Fitting a helical minibinder to ApaG

The binder covers a patch of beta strands on ApaG, a protein taken here from environmental samples, together with neighboring loops and a helix near the start of the chain. The surface mixes aromatic and small nonpolar side chains with charged ones.

Target sequence: MESVLQKKLATFSSSTNGIDVSVVPEYLIEHSDPQTHQFVWAYHVAIKNSSNYTIQILSRHWKIADSNGLRQEIVGEGLVGRKPTLRPGETFDYSSGTPLKTPSGFMSGQFHAIAEACGRFTIEVPAFALDSPLTSEKIH

Starting 90-residue minibinder: MSEFEKQIEYALELQKKAVEKLDLTEEQKEEMNRVYRQLKLVRDFYRKESPNGISEEDEKMLKSVFEQVFNALERTILEAELREKEKKNQ

Co-folded model of the target and the binder:
């Protein structure tokens, strides 16, 4: 269940060579079950090409750390099944999800891209916190 | 205490003082609660990893998150201070 009024979420941002990436993580209370150590976030990604080059995003590399010290890496082609081409000024948005076995963690990563005149390059994804209201409500 | 840990503790103290002293809207209180949670998360992760030698990659990640959270803290304080200044001018 969501607040019927509004939910304010943090935005994490970075820029690499005129490619602007923002990420808004969102804890999904209805998809989570703390009793079974299942904690789920969506992350809402926006990529804006503020450079003078047309680029194509080819793959992603995610690094995930939970609060128990577990590490995960995910390498995959495309973003949600697509390899978007972005002309100068264009934006591509998508959302995806990640589960953790802890109520908090961190995520960071990169996109790998190609530009006609420049070849292959890496776009930094901002590191972001995966937190939940449950961590701030630990009362002991 | 490392310089980074000192920066985190400074941010936590600043957040605490702002919540105690400023007249915050409900939205600003929500933002300050998020700032507190995220600063604490950065600190706790750093303290857990640093005795064993925190990796360069983890330290870069934590500093990146910290910078974003600290910017949000400063912005929220500024907005609250401007709101109070405007109320005095009424």
């Amino acid at each position: 269940m969501e607040s019927v009024l509004q939910k304010k979420l943090a935005t994490f941002s970075s820029s690499t060579n005129g490619i602007d990436v923002s990420v808004v993580p969102e804890y999904l209370i209805e998809h989570s079950d703390p009793q079974t150590h299942q904690f789920v976030w969506a992350y809402h990604v926006a990529i804006k090409n503020s450079s003078n080059y047309t680029i194509q995003i080819l793959s992603r590399h995610w690094k995930i750390a939970d609060s128990n010290g577990l590490r995960q890496e995910i390498v995959g082609e495309g973003l949600v099944g697509r390899k978007p081409t972005l002309r100068p000024g264009e934006t591509f948005d998508y959302s995806s999800g990640t589960p953790l076995k802890t109520p908090s963690g961190f995520m960071s990563g990169q996109f790998h891209a190609i530009a006609e005149a420049c070849g292959r390059f890496t776009i930094e994804v901002p590191a972001f916190a995966l937190d939940s209201p449950l961590t701030s409500e630990k009362i002991h | 205490m490392s310089e980074f840990e000192k920066q985190i503790e400074y941010a936590l103290e600043l957040q605490k003082k702002a919540v105690e002293k400023l007249d915050l809207t409900e939205e600003q209180k929500e933002e300050m609660n998020r700032v507190y949670r995220q600063l604490k998360l950065v600190r706790d992760f750093y303290r857990k990893e640093s005795p064993n030698g925190i990796s360069e990659e983890d330290e870069k990640m934590l500093k990146s998150v910290f910078e974003q959270v600290f910017n949000a803290l400063e912005r929220t304080i500024l907005e609250a201070e401007l709101r109070e200044k405007e109320k005095k001018n009424q």

The binder meets this surface with its second and third helices. All structures and binding outcomes here come from a model, and none has been measured. Each mutant makes two edits to the current lead, initially the starting design. Edited residues always belong to the binder.

The first mutant changes Gln38 to Ile in the second helix and Glu57 to Met in the third. Predicted affinity holds steady, so neither edit is kept. Isoleucine rests against the target's Ala129 and Asp131, as glutamine did. Methionine still touches target Lys63 but cannot form glutamate's salt bridge, suggesting that this charge pair is dispensable.

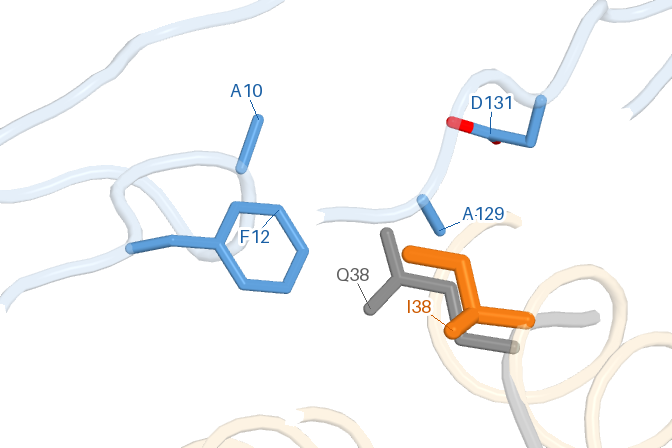
Gln38 to Ile near target Ala129 and Asp131, with the old side chain gray, the new one orange and target residues blue. Here and below, any dashes link polar atoms that lie close in one sampled model; some don't hold up in repeat predictions, and the text doesn't count them.

With Phe45 to Tyr and Gln68 to Phe, predicted affinity falls sharply. Tyr45, on the second helix, keeps target Ala65 and Phe106 and adds Gly69. Phe68, on the third, lies along target Ala10, Thr11 and Phe12 but loses the hydrogen bond to Ser13's backbone. Binder Glu49 also loses its salt bridge to target Arg71. Either loss could contribute.

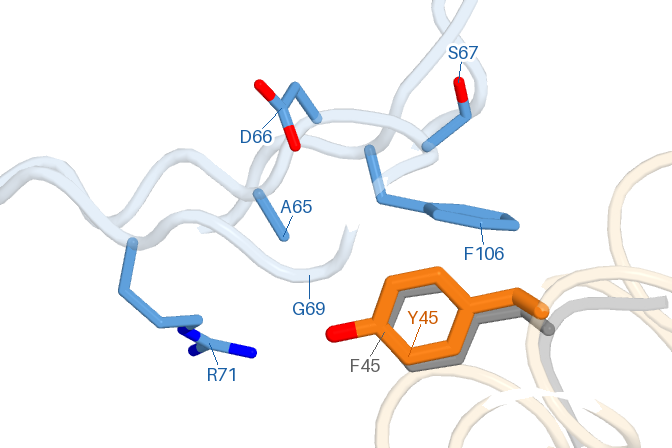
Phe45 to Tyr beside target Ala65, Gly69 and Phe106.

Leu41 to Ile with Glu57 to Asn scores level with the current lead. Ile41 preserves the second helix's contacts with target Ser104 and Phe106 and adds Asp131, while Asn57 only grazes target Lys63. A similar nonpolar side chain seems acceptable at 41.

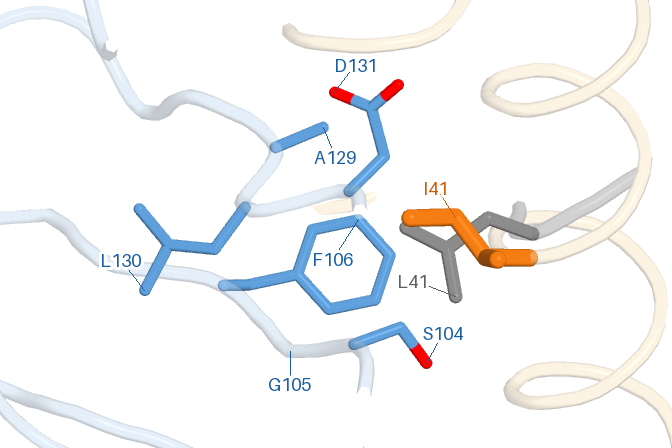
Leu41 to Ile beside target Ser104, Phe106 and Asp131.

Changing Arg37 to Glu and Lys48 to Glu makes the design far less likely to bind, by the model. Arg37 formed a salt bridge with target Asp131 and touched Pro133, while Lys48 hydrogen-bonded to the backbone of target Ser67. Neither glutamate finds a stable partner, and Asp131 may repel the one at 37.

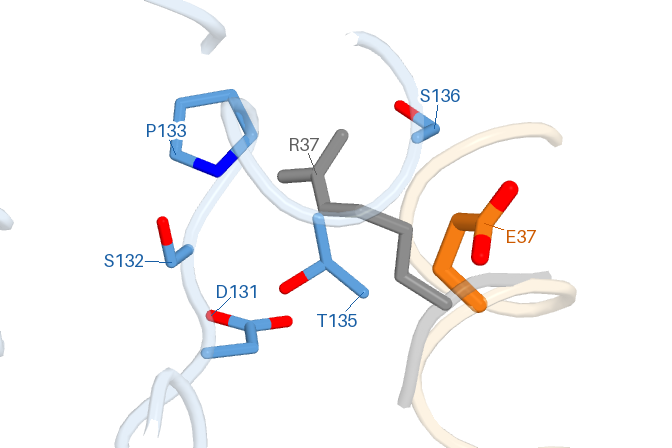
Arg37 to Glu near target Asp131 and Pro133.

The mutant with Arg37 to Tyr and Glu49 to Lys is predicted to bind more weakly. Tyr37 trades the bridge to target Asp131 for contacts with Thr135 and Ser136. Lys49 leaves target Arg71 for Gly69, while binder Glu57 picks up Arg71 but sits near the like-charged target Glu73. Losing the Asp131 bridge is a plausible cost.

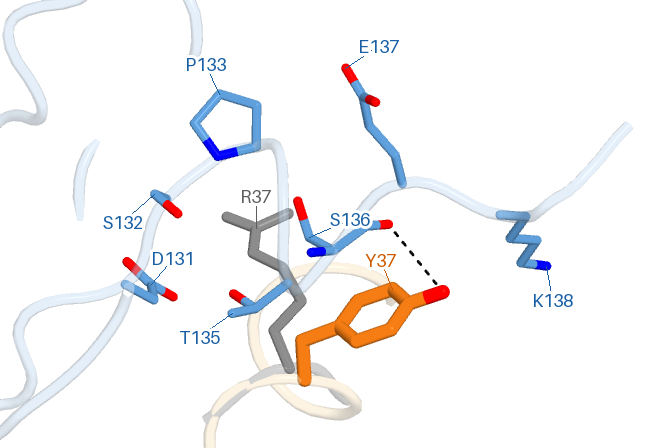
Arg37 to Tyr near target Asp131, Thr135 and Ser136.

Pairing Phe45 to Tyr with Gln68 to His lowers predicted affinity. Tyrosine keeps the old ring's packing and hydrogen-bonds to target Arg71, and histidine retains glutamine's contacts with target Phe12 and Ser13. The contacts do not explain the drop.

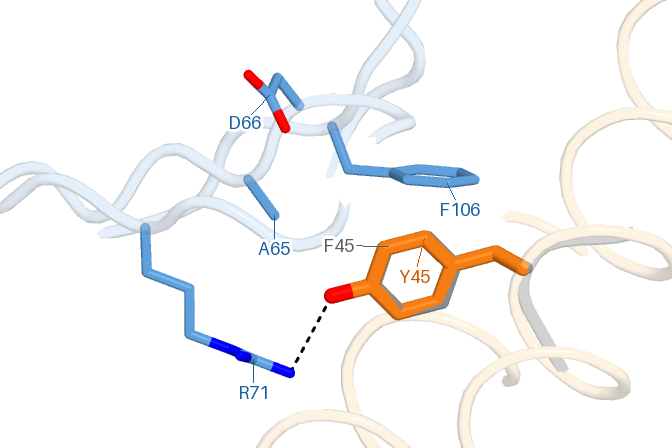
Phe45 to Tyr beside target Ala65, Arg71 and Phe106.

Val42 to Ile with Gln68 to His leaves predicted affinity about the same. The larger Ile42 still meets target Phe106 from the second helix, and His68 again bonds to the backbone of target Ser13. Both appear to do their predecessors' jobs.

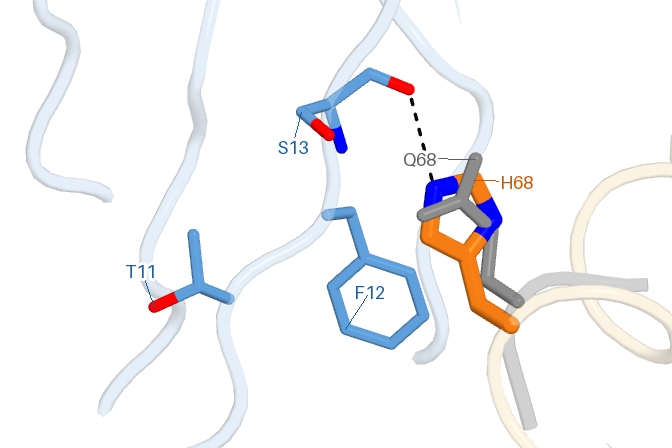
Gln68 to His beside target Thr11, Phe12 and Ser13.

Earlier in the second helix, Glu31 to Arg and Arg34 to Met together score on a par with the current lead. Position 31 lets go of target Lys8, while Met34 extends from target Ala10 to Lys8 and Leu9. The loss and gain may cancel.

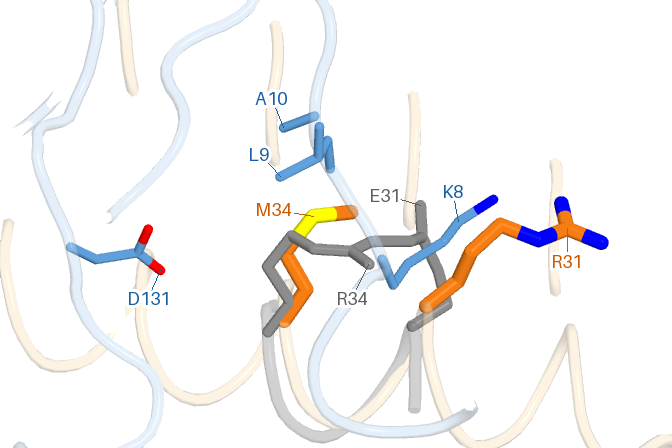
Arg34 to Met and Glu31 to Arg near target Lys8, Leu9 and Ala10.

Glu49 to Asp with Glu57 to Leu scores below the current lead. The shorter Asp49 still pairs with target Arg71, Leu57 touches target Lys63 without a salt bridge, and binder Gln38 slips off target Asp131. Since the Lys63 bridge was lost before at no apparent cost, the cause is unclear.

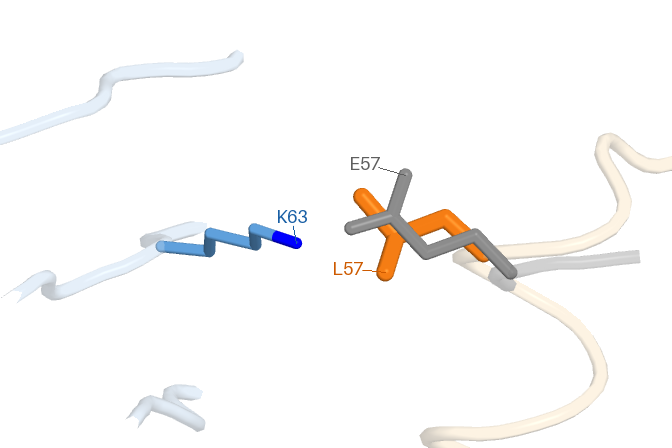
Glu57 to Leu beside target Lys63.

After Leu41 to Lys and Phe45 to Leu, the design is much less likely to bind, by the model, which cannot place it reliably. Both original residues lay against target Phe106. Putting a charge by that ring while shrinking a neighbor probably disrupts the nonpolar packing.

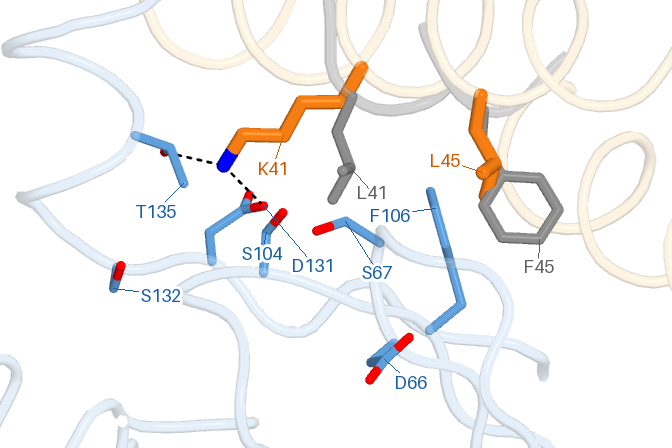
Leu41 to Lys and Phe45 to Leu with target Ser104 and Phe106.

The next mutant carries Glu27 to His and Arg34 to Tyr, and predicted affinity falls. His27 exchanges a salt bridge with target Lys8 for contact with Leu5. Tyr34 keeps target Ala10 and bonds to Leu9's backbone. Meanwhile binder Gln38 loses target Ala129 and Asp131, and binder Leu41 loses target Ser104, hinting that the helix sits less snugly.

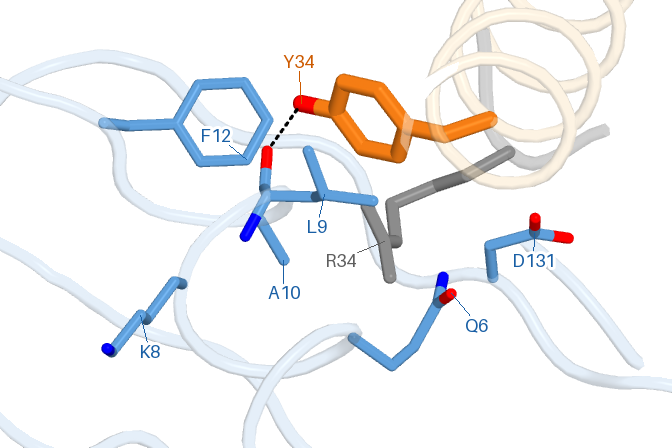
Arg34 to Tyr near target Leu9 and Ala10.

Val42 to Phe with Phe45 to Tyr scores far below the current lead. Both positions previously touched target Phe106, and now no dependable bound arrangement emerges. A ring may be too bulky for valine's space, though the edits cannot be separated.

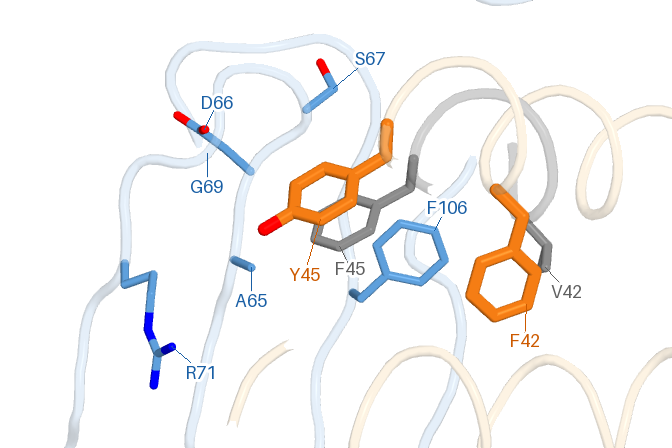
Val42 to Phe and Phe45 to Tyr with target Ala65 and Phe106.

With Lys48 to Leu and Glu49 to Lys, predicted affinity rises, and this mutant becomes the current lead. Leu48 gives up the hydrogen bond to target Ser67 and leans on Asn68. Lys49 bonds to the backbone of target Gly69, which binder Phe45 now touches too. Target Arg71 loses its old partner but pairs with binder Glu57. A closer fit to this loop, with Arg71 still satisfied, may explain the gain. Lys49 also appeared in a mutant that scored lower, so its companion edit seems to matter.

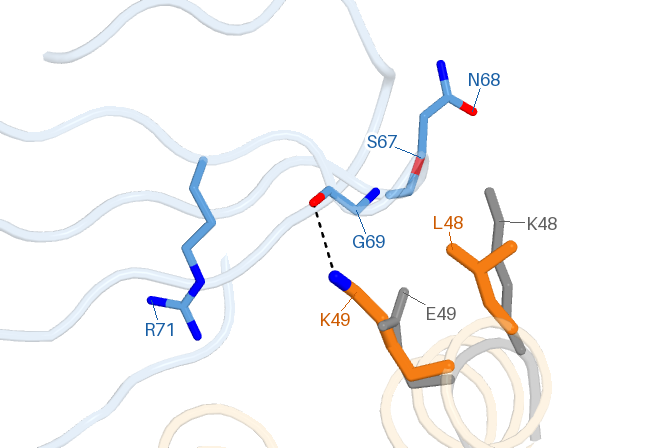
Lys48 to Leu and Glu49 to Lys beside target Ser67, Asn68, Gly69 and Arg71.

On this new background, Gln38 to Asn and Leu48 to Ser bring a steep fall in predicted affinity. Asn38 only brushes target Ala129 and Asp131, where glutamine packed, and Ser48 loses target Asn68. Both replacements seem too short for their sites.

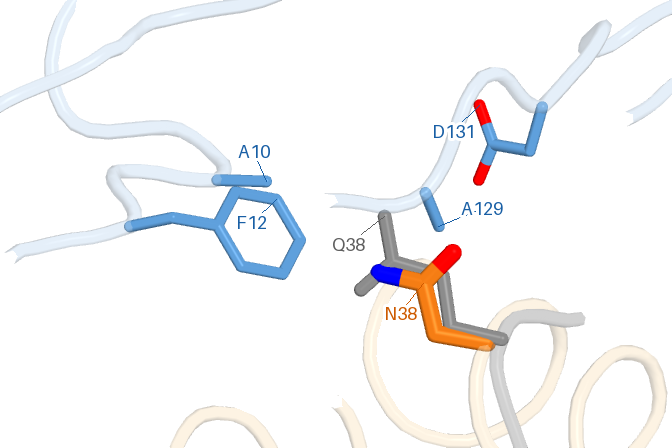
Gln38 to Asn near target Phe12, Ala129 and Asp131.

In the third helix, Met61 to Val and Val65 to Tyr give a mutant predicted to bind far more weakly. Both old side chains touched target Phe106, with the valine also meeting Ala127 and Phe128. The model finds no convincing placement, perhaps because one edit leaves a gap while the other crowds the strands.

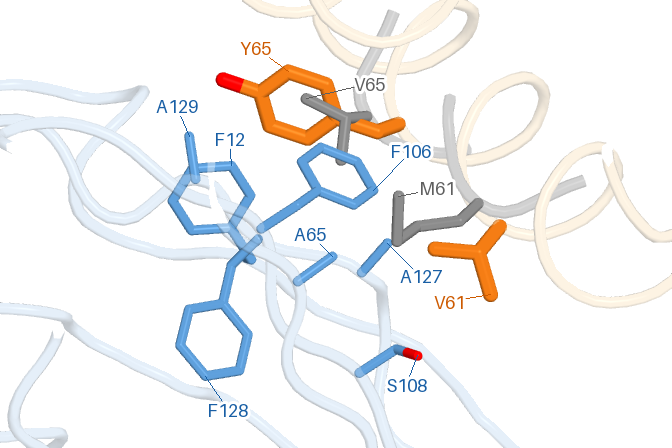
Met61 to Val and Val65 to Tyr with target Phe106, Ala127 and Phe128.

Val42 to Ile with Val65 to Ile scores below the current lead. Ile65 keeps valine's partners, but Ile42 now hardly reaches target Phe106, and binder Glu57 no longer packs against target Arg71. Ile42 was tolerated earlier, so the trouble may be extra bulk at 65 or at both sites together.

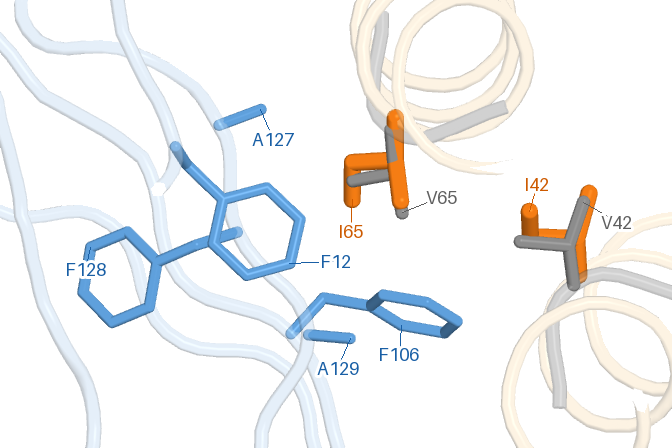
Val42 to Ile and Val65 to Ile beside target Phe106, Ala127 and Phe128.

Combining Arg37 to His with Gln68 to Trp makes binding much less likely, by the model. His37 contacts target Ser136 and gives up the bridge to Asp131. Trp68 retains target Phe12 and the Ser13 hydrogen bond. The missing arginine is the likelier cause, although tryptophan's size could contribute.

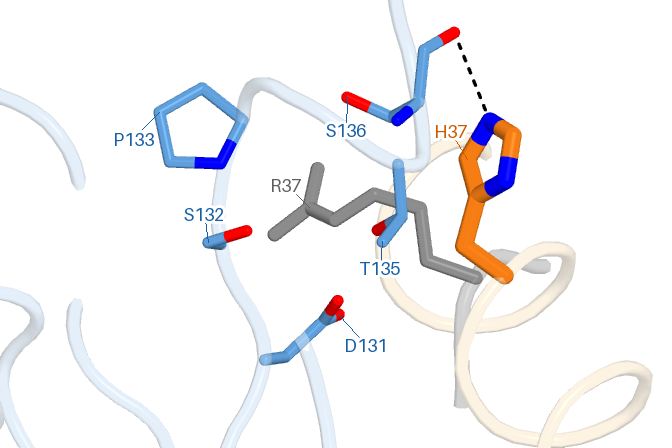
Arg37 to His near target Asp131 and Ser136.

The mutant with Glu31 to Ile and Phe45 to Tyr is predicted to bind more tightly, and both edits are kept. Glu31 had no lasting target contact in the current lead, whereas Ile31 settles against target Leu9. Tyr45 keeps target Ala65, Gly69 and Phe106. Earlier Tyr45 mutants all scored lower, which points toward the new nonpolar contact at 31 without isolating it.

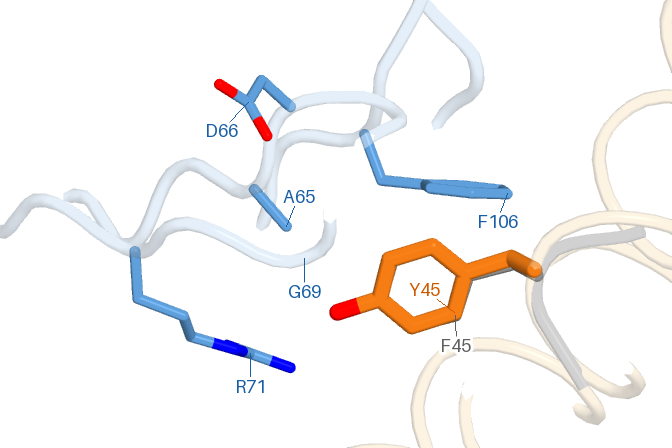
Phe45 to Tyr among target Ala65, Gly69 and Phe106.

That mutant is the best design overall and scores far above the start. It carries Glu31 to Ile, Phe45 to Tyr, Lys48 to Leu and Glu49 to Lys.

Final sequence: MSEFEKQIEYALELQKKAVEKLDLTEEQKEIMNRVYRQLKLVRDYYRLKSPNGISEEDEKMLKSVFEQVFNALERTILEAELREKEKKNQ

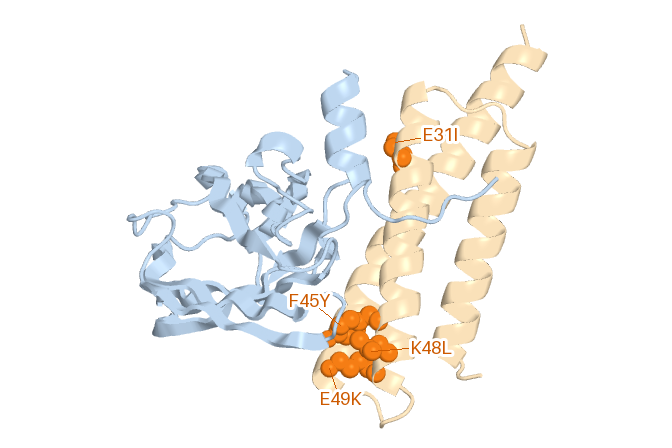
The final complex, with the target pale blue, the binder pale orange and side chains that differ from the start as orange spheres.

The predictions favor a closely fitted nonpolar cluster around target Phe106, made of binder Leu41, Val42, Met61, Leu62 and Val65, with an aromatic ring at 45. Around it, they favor binder Arg37 paired with target Asp131, enough length at 38 to reach target Ala129, and glutamine or histidine at 68 to bond with the backbone of target Ser13. At the edges, they favor binder Ile31 against target Leu9, and binder Leu48 with Lys49 along target Asn68 and Gly69, while binder Glu57 and Asp58 balance target Arg71.

Because the edits came in pairs, the warnings are inferences. The predictions argue against putting charge or extra bulk into the central cluster, replacing binder Arg37, shortening binder positions 38 and 48 together, and placing a large aromatic at binder position 68.